The target is a bacterial stress responsive alpha-beta barrel domain-containing protein.

Target sequence: MIKHIVWWTLKEEAEGATAAENAEKMIRMLRELDGRIPSLMAIEASSAIAATTTEQVDVILQTVHASAEDLQAYAEHPEHVKCVGFIKAVVSGRKAIDYEV

Starting nanobody, numbered sequentially along the chain: EVQLVESGGGLVQAGGSLRLSCAASGRTSSLRFVGWFRQAPGKERTFVARIEWSDGTTYYADSVKGRFTISRDNAKNTVYLQMNSLKPEDTAIYYCAAKDKKNPLSEGFYWGQGTQVTVSS

Here is the predicted structure of the unmutated complex.
């Protein structure tokens, strides 16, 4: 299985809202993907970033897929694509890692 | 904590049908879903079908939609994959997998041993 981990920094203001408001919207949109994308086996998203964190992070996402092929199917799925426009409009940075589990 | 045992694999001619079974035992009340995955020779394991444990909602990969049916027998804690209109491309090892709802991430996955399905032309 592949675990896909993404974290973002958000713009201070974007789409008529603060970073905190946009983080809540992102997390809601991401959580709603659960059960809508066949190749998405598990998903968790949070903005409750602990003070022990050494990176600048506003939102973290974790997903699980059977393989890299299924991760690609998730990335291309219409429900995921619906989220991408808003996410790109509100983020200032993105990092990702994929690892086998 | 959860154990999965697949059965029903074998050799079948193209256009034929086969029914796979996955018997679940242990703490099955904590499951979120049970599903089927397959690994063709030289390929990665890919999703085939799953059934949500709470409400019976089903999901299918596009390549099997309309040909395969996943179902559940609650009394036997058994999940079935009815495979119709089989093609040589369906040849693979089929794995039953289960997801524990108490662990939202990768740690709550359980896998069976796999059963071979071979579709001859």
């Amino acid at each position: 299985m592949i675990k896909h981990i993404v974290w973002w920094t958000l713009k201070e203001e974007a789409e008529g809202a603060t970073a905190a408001e946009n983080a809540e919207k992102m997390i809601r949109m991401l959580r709603e993907l659960d059960g809508r994308i066949p190749s998405l086996m598990a998903i968790e998203a949070s903005s409750a970033i602990a003070a022990t964190t050494t990176e600048q992070v506003d939102v973290i996402l974790q997903t699980v897929h059977a393989s890299a092929e299924d991760l690609q199917a998730y990335a291309e799925h219409p429900e995921h694509v619906k989220c991408v426009g808003f996410i790109k409009a509100v983020v200032s940075g993105r990092k990702a890692i994929d690892y086998e589990v | 904590e959860v154990q999965l045992v697949e059965s029903g694999g074998g050799l079948v001619q193209a256009g034929g049908s086969l029914r796979l079974s996955c018997a679940a035992s242990g703490r099955t009340s904590s499951l979120r879903f049970v599903g089927w995955f397959r690994q063709a020779p030289g390929k990665e394991r890919t999703f085939v079908a799953r059934i949500e444990w709470s409400d019976g909602t089903t999901y299918y990969a596009d390549s099997v939609k309309g040909r395969f049916t996943i179902s559940r027998d609650n009394a036997k804690n058994t999940v079935y994959l009815q495979m119709n209109s089989l093609k040589p491309e369906d040849t693979a090892i089929y794995y039953c997998a289960a997801k524990d709802k108490k662990n939202p991430l990768s740690e709550g996955f359980y896998w069976g041993q796999g059963t071979q399905v071979t579709v001859s032309s």

Every structure and every effect on binding described here comes from computation, and none from experiment.

F33L/L105F may make the binder less potent at binding the target than the starting design. In the starting binder, Phe33 of CDR1 only grazes target Met41, while Leu105 of CDR3 rests against target Lys3, Glu44 and Gln62. The mutant has no reliable pose. A phenyl ring may be too bulky for that strand surface, but the two swaps cannot be separated. The starting design remains the incumbent.

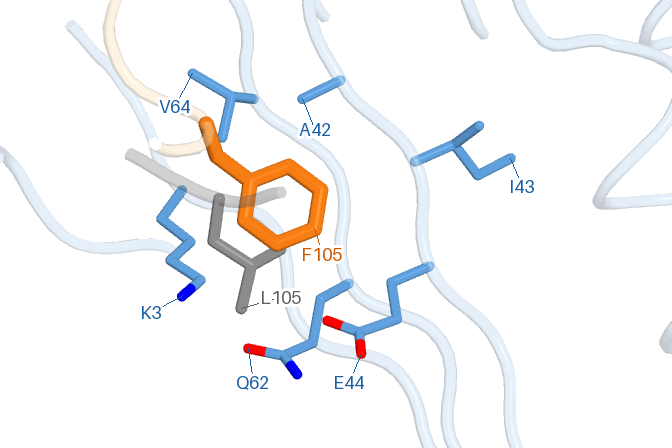
L105F beside target Lys3, Glu44 and Gln62, with the old side chain gray, the new one orange and target residues blue. The close-ups each come from a single predicted structure, whose polar contacts are dashed; the text counts only contacts that most of the models share.

With S106N present, the binder's hold on the target is predicted to stay about the same. Ser106 in CDR3 lies against target Val64 and Val101. Asn106 instead meets target Lys3 and hydrogen-bonds to it, and binder Tyr59 picks up contact with target Pro38. The gains and losses plausibly cancel, and the swap is not kept.

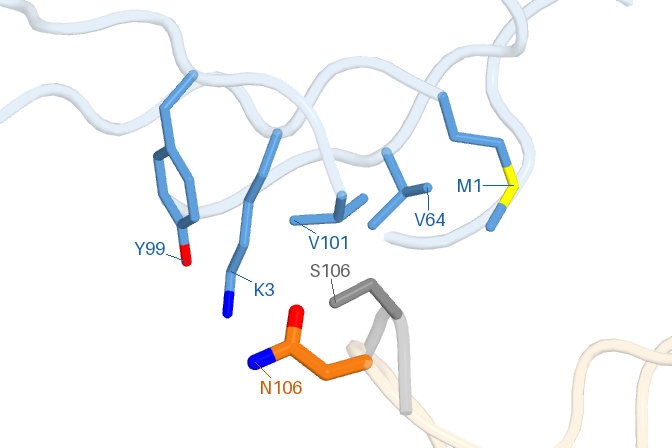
S106N with target Lys3, Val64 and Val101.

Relative to the incumbent, F33R/E107R seems to disfavor complex formation in the model. Binder Phe33 has only a glancing contact with target Met41, and Glu107 in CDR3 has no steady partner. The mutant cannot be placed with confidence. Arginine may be a poor neighbor for the nonpolar methionine, though the contacts do not show which swap is responsible.

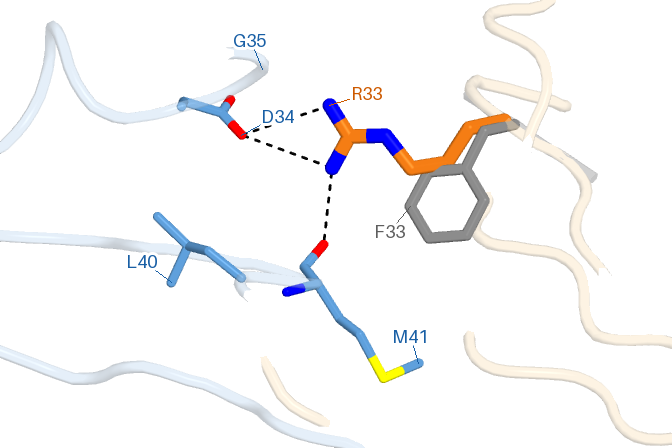
F33R near target Asp34, Leu40 and Met41.

For R32Y/S106E, the computed consequence for complex formation is a loss. Arg32 in CDR1 forms a salt bridge with target Asp34, which tyrosine cannot reproduce. Glutamate at binder position 106 puts a charge where serine touches target Val64 and Val101. Either could contribute, but there is no dependable pose to inspect.

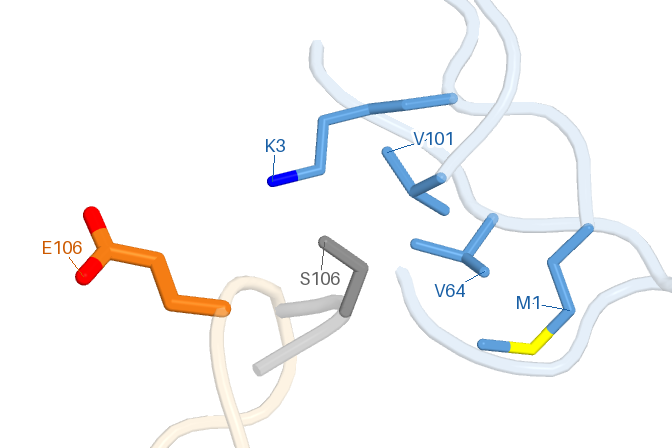
S106E among target Met1, Lys3, Val64 and Val101.

R50F appears to impair predicted binding. Arg50 in CDR2 donates a hydrogen bond to the backbone of target Pro38, in a loop, and with phenylalanine the model finds no convincing arrangement. This single swap suggests that the loop's exposed backbone is better served by a long, flexible donor than by a rigid nonpolar ring.

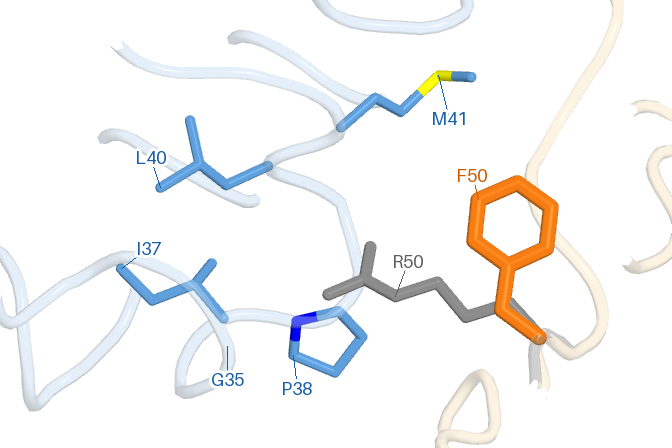
R50F, overlaid on the incumbent's pose, with target Ile37, Pro38 and Leu40.

Under R32N/L105R, predicted affinity moves downward. The binding geometry becomes uncertain, so only the old contacts offer clues. Binder Asn32 lacks the charge to pair with target Asp34. Binder Arg105 could in principle pair with target Glu44, but it also replaces a nonpolar contact with a long cation near target Lys3.

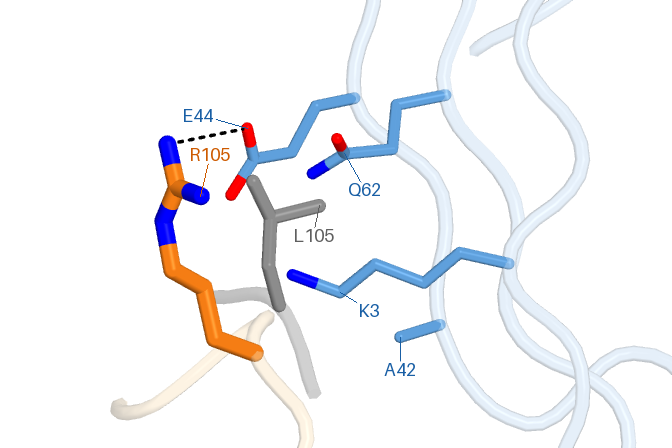
L105R facing target Lys3, Ala42, Glu44 and Gln62.

R32K/S106H may leave the binder about as potent as the incumbent, according to the model. Binder Lys32 preserves the salt bridge to target Asp34. Binder His106 keeps the contacts with target Val64 and Val101 and adds target Lys3, which binder Leu105 gives up. The contacts look mostly redistributed, and neither swap is carried forward.

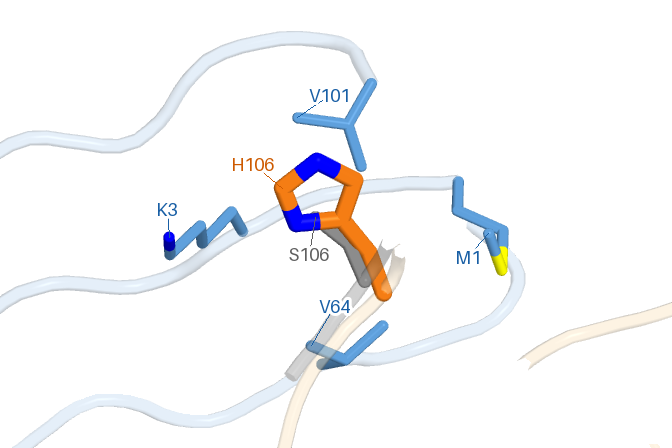
S106H alongside target Lys3, Val64 and Val101.

With R50G in place, the binder's hold is expected to loosen. Glycine removes the side chain that bonds to the backbone of target Pro38, and no trustworthy pose emerges. Since both a large ring and the absence of a side chain fare poorly here, the likelier cause is the loss of arginine's polar reach, rather than crowding alone.

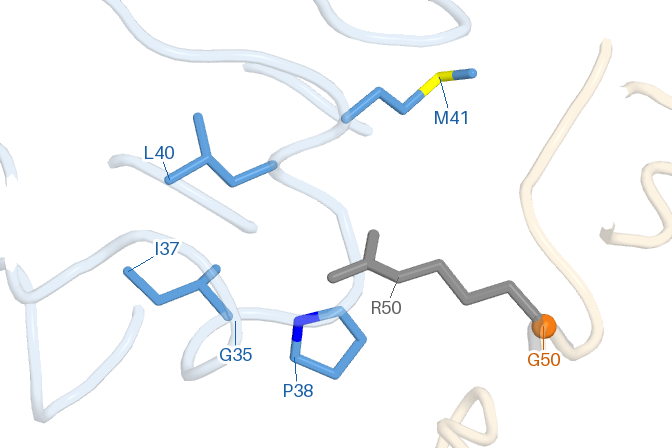
R50G, superimposed on the incumbent's pose, near target Ile37, Pro38 and Leu40.

Compared with the incumbent, F33W/L105V seems to favor modelled complex formation. Where binder Phe33 only brushes target Met41, Trp33 lies against it and hydrogen-bonds to its backbone, as an indole NH can and a phenyl ring cannot. Binder Val105 retains target Lys3, Glu44 and Gln62 and adds Ala42, Ile43 and Val64, perhaps because a shorter side chain lets CDR3 settle closer to the strands.

Elsewhere, binder Phe109 gains target Ala42 and binder Trp111 gains target Met41, while binder Arg50 loses its bond to target Pro38 and binder Ser106 leaves target Val101. Neither swap can be credited alone, and both enter the new incumbent.

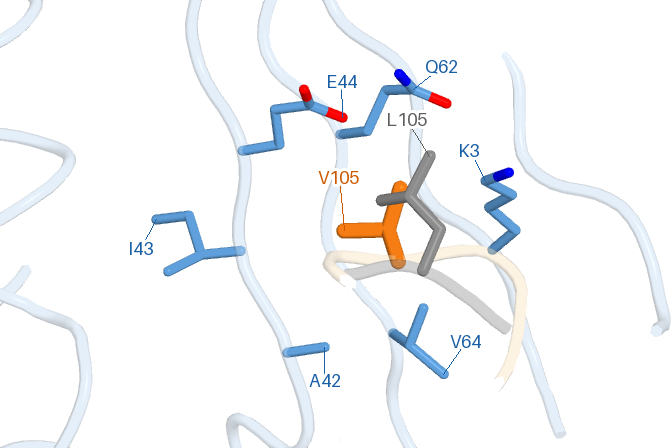
L105V against target Lys3, Ala42, Ile43, Glu44, Gln62 and Val64.

R32K/S106N brings a computed gain in complex formation. Binder Lys32 keeps the salt bridge to target Asp34, and binder Asn106 turns serine's faint contact with target Lys3 into a hydrogen bond. Both swaps appear in earlier neutral mutants, so the benefit may depend on their pairing or on the interface reshaped by Trp33 and Val105. This mutant becomes the incumbent.

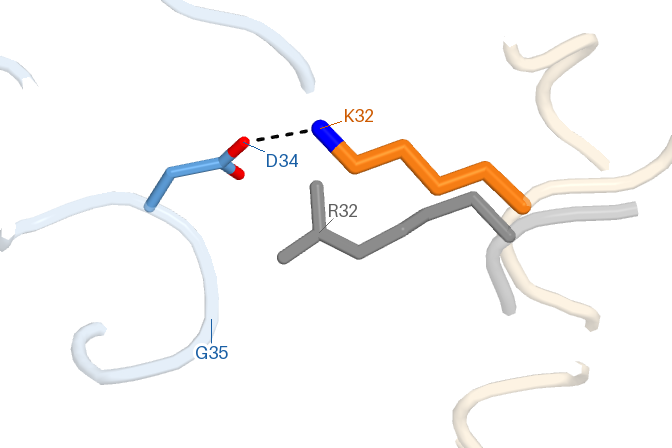
R32K with target Asp34 and Gly35.

V34I/V105I appears to weaken binding in the model. Position 34 in CDR1 makes no lasting target contact with either side chain. Binder Ile105 touches target Val64 but loses target Lys3, keeping its other strand partners. The extra carbon may disturb a close fit, although an indirect effect from binder Ile34 is also possible.

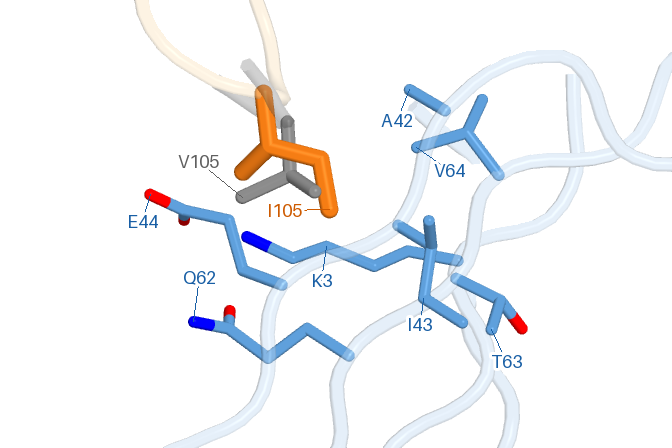
V105I beside target Lys3, Glu44, Gln62 and Val64.

Under W33V/R50V, predicted affinity falls sharply. In the incumbent, Trp33 both touches target Met41 and bonds to its backbone, while Arg50 now bonds to the backbone of target Leu40. Valine's short, nonpolar side chain can supply neither hydrogen bond, which may explain why the mutant has no credible docked position.

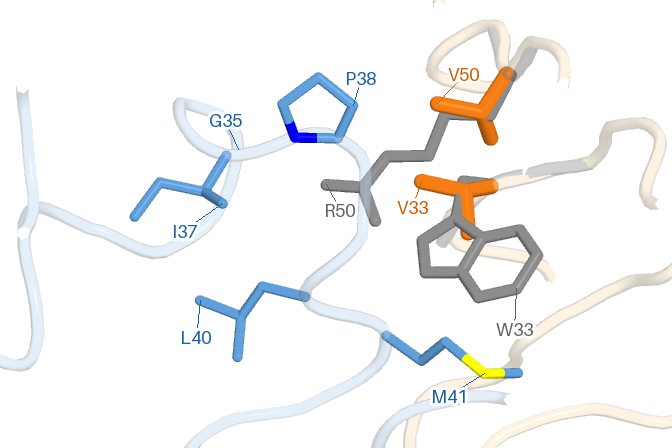
W33V/R50V, laid onto the incumbent's pose, with target Pro38, Leu40 and Met41.

K32R/V105I may render the binder far less potent than the incumbent, as modelled. Binder Arg32 still pairs with target Asp34. Binder Ile105 again trades target Lys3 for Val64, while binder Asn106 adds packing against that lysine. These modest shifts do not explain so large a drop. Isoleucine at 105 is common to two unfavorable mutants, which casts suspicion on it without isolating it.

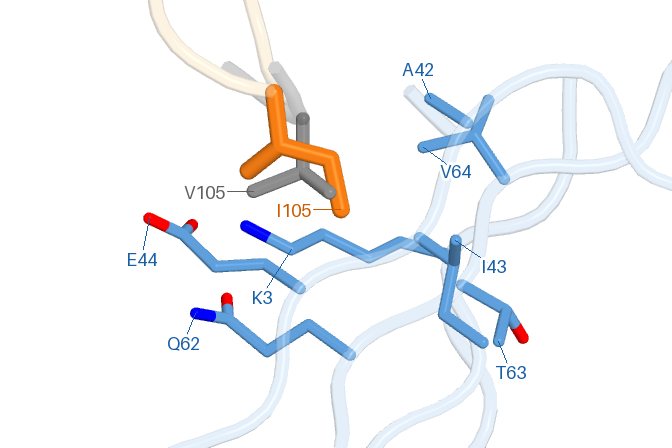
V105I amid target Lys3, Ala42, Ile43 and Val64.

Given V105T/N106I, the binder's grip is predicted to slacken. Binder Thr105 resembles valine in shape but is more polar, and it only skims target Lys3 and Glu44. Binder Ile106 touches target Met1, Lys3 and Val101 but forfeits the hydrogen bond. That packing, even with binder Pro104 settling against target Glu44, apparently fails to cover the losses.

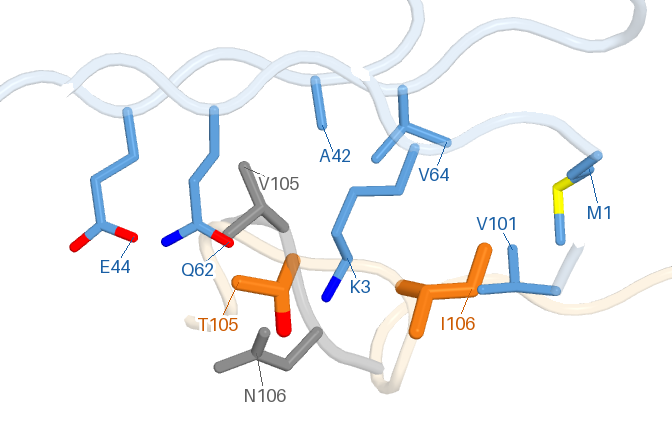
V105T/N106I with target Met1, Lys3, Glu44 and Val101.

Against the incumbent, V105P/F109G seems to disfavor computed complex formation strongly. Binder Val105 covers the target strands, and Phe109 in CDR3 sits in a nonpolar patch of target Met1, Met41, Ala42 and Val64. Glycine removes that ring, while proline constrains the loop's backbone. The mutant yields no reliable pose, consistent with disruption of either anchor or both.

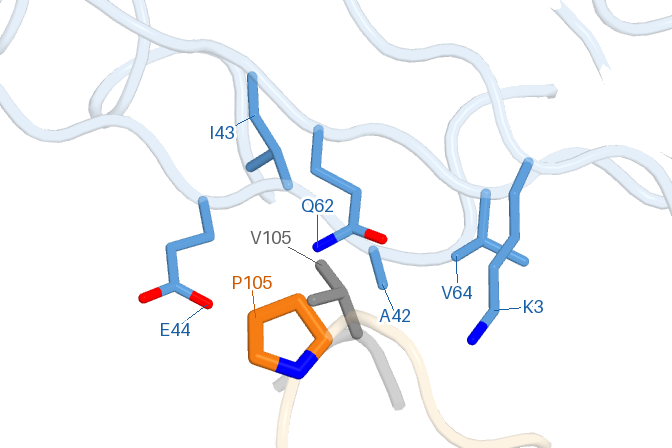
V105P near target Lys3, Ala42, Glu44 and Gln62.

For P104Y/N106S, the predicted result is a loss in complex formation. Pro104 in CDR3 lightly touches target Ala42, Ile43 and Glu44, whereas the larger Tyr104 grazes only the last of these. Binder Ser106 gives up the hydrogen bond to target Lys3. Losing that bond, or proline's shaping of the loop, could account for the decline.

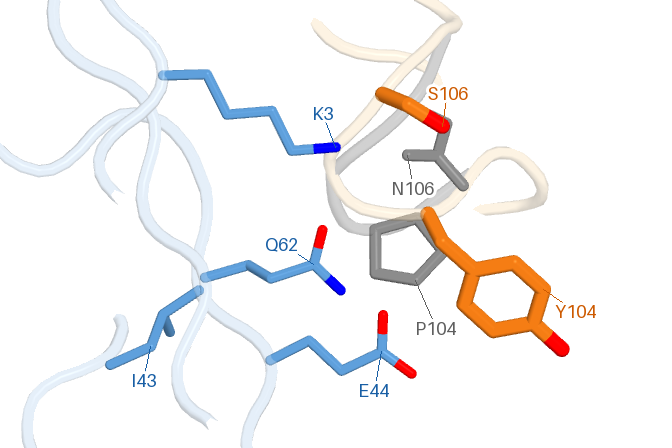
P104Y/N106S beside target Lys3, Ile43, Glu44 and Gln62.

P104F/F109P appears to impair modelled binding severely. Binder Pro104 is a marginal contact, but Phe109 fills the patch around target Met1, Met41, Ala42 and Val64, which proline is unlikely to span. The complex cannot be modelled confidently. Both mutants lacking Phe109 do much worse, pointing to the ring's importance, though each carries a second swap.

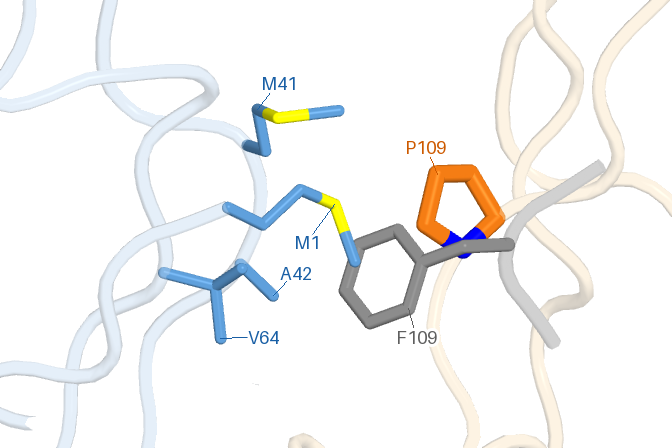
F109P with target Met1, Met41, Ala42 and Val64.

Under Y59I, predicted affinity moves upward. Tyr59 in CDR2 bonds to the backbone of target Gly35 and touches Gly35 and Pro38. Ile59 surrenders that bond and lies along target Arg36, Ile37 and Pro38, while binder Arg50 gains a hydrogen bond to the backbone of target Ile37. The compact, branched side chain may fit this loop better and help the arginine approach it. The swap is kept.

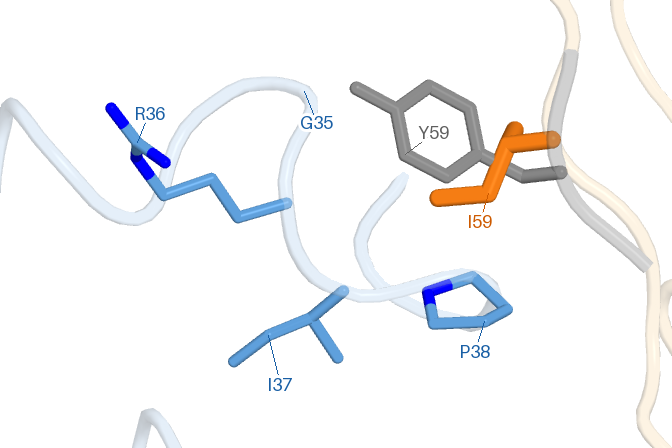
Y59I along target Gly35, Arg36, Ile37 and Pro38.

The best design overall carries R32K/F33W/Y59I/L105V/S106N. It is predicted to bind far better than the start, with a confidently modelled interface.

Final sequence: EVQLVESGGGLVQAGGSLRLSCAASGRTSSLKWVGWFRQAPGKERTFVARIEWSDGTTIYADSVKGRFTISRDNAKNTVYLQMNSLKPEDTAIYYCAAKDKKNPVNEGFYWGQGTQVTVSS

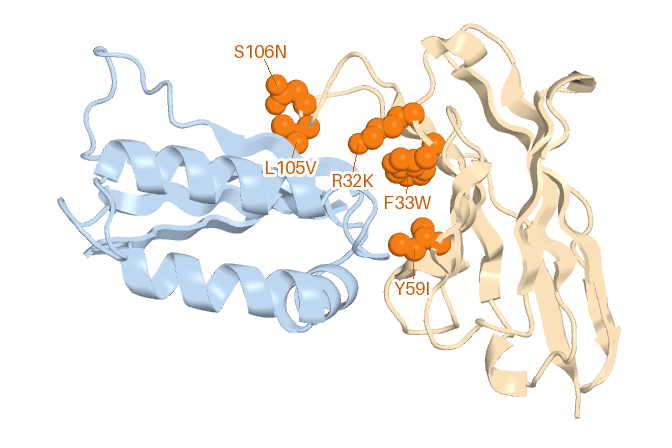
The final complex, with the target pale blue, the binder pale orange and side chains that differ from the start as orange spheres.

On the target's strands, the predictions favor closely fitted nonpolar side chains. Binder position 105 suits a small, branched valine against target Lys3, Ala42, Ile43, Glu44 and Gln62. Binder Phe109 and Trp111 provide aromatic cover for target Met1 and Met41, and binder Asn106 offers a neutral hydrogen-bond acceptor to target Lys3.

Along the target stretch from Asp34 to Met41, they favor a positive charge at binder position 32, lysine in the best design, and donors that reach the target backbone, namely Trp33 and Arg50. Isoleucine at binder position 59 is the one gain traced to a single swap. Binder framework residues Phe37 and Glu44 through Phe47 also meet the target, chiefly from Ala66 to Asp70, but no mutant tests them.

The predictions argue against replacing binder Arg50 with a side chain that cannot hydrogen-bond. With less certainty, because the swaps come in pairs, they also discourage removing the charge at 32, losing the aromatic rings at 33 or 109, and replacing Val105 with anything larger, more polar or backbone-constraining.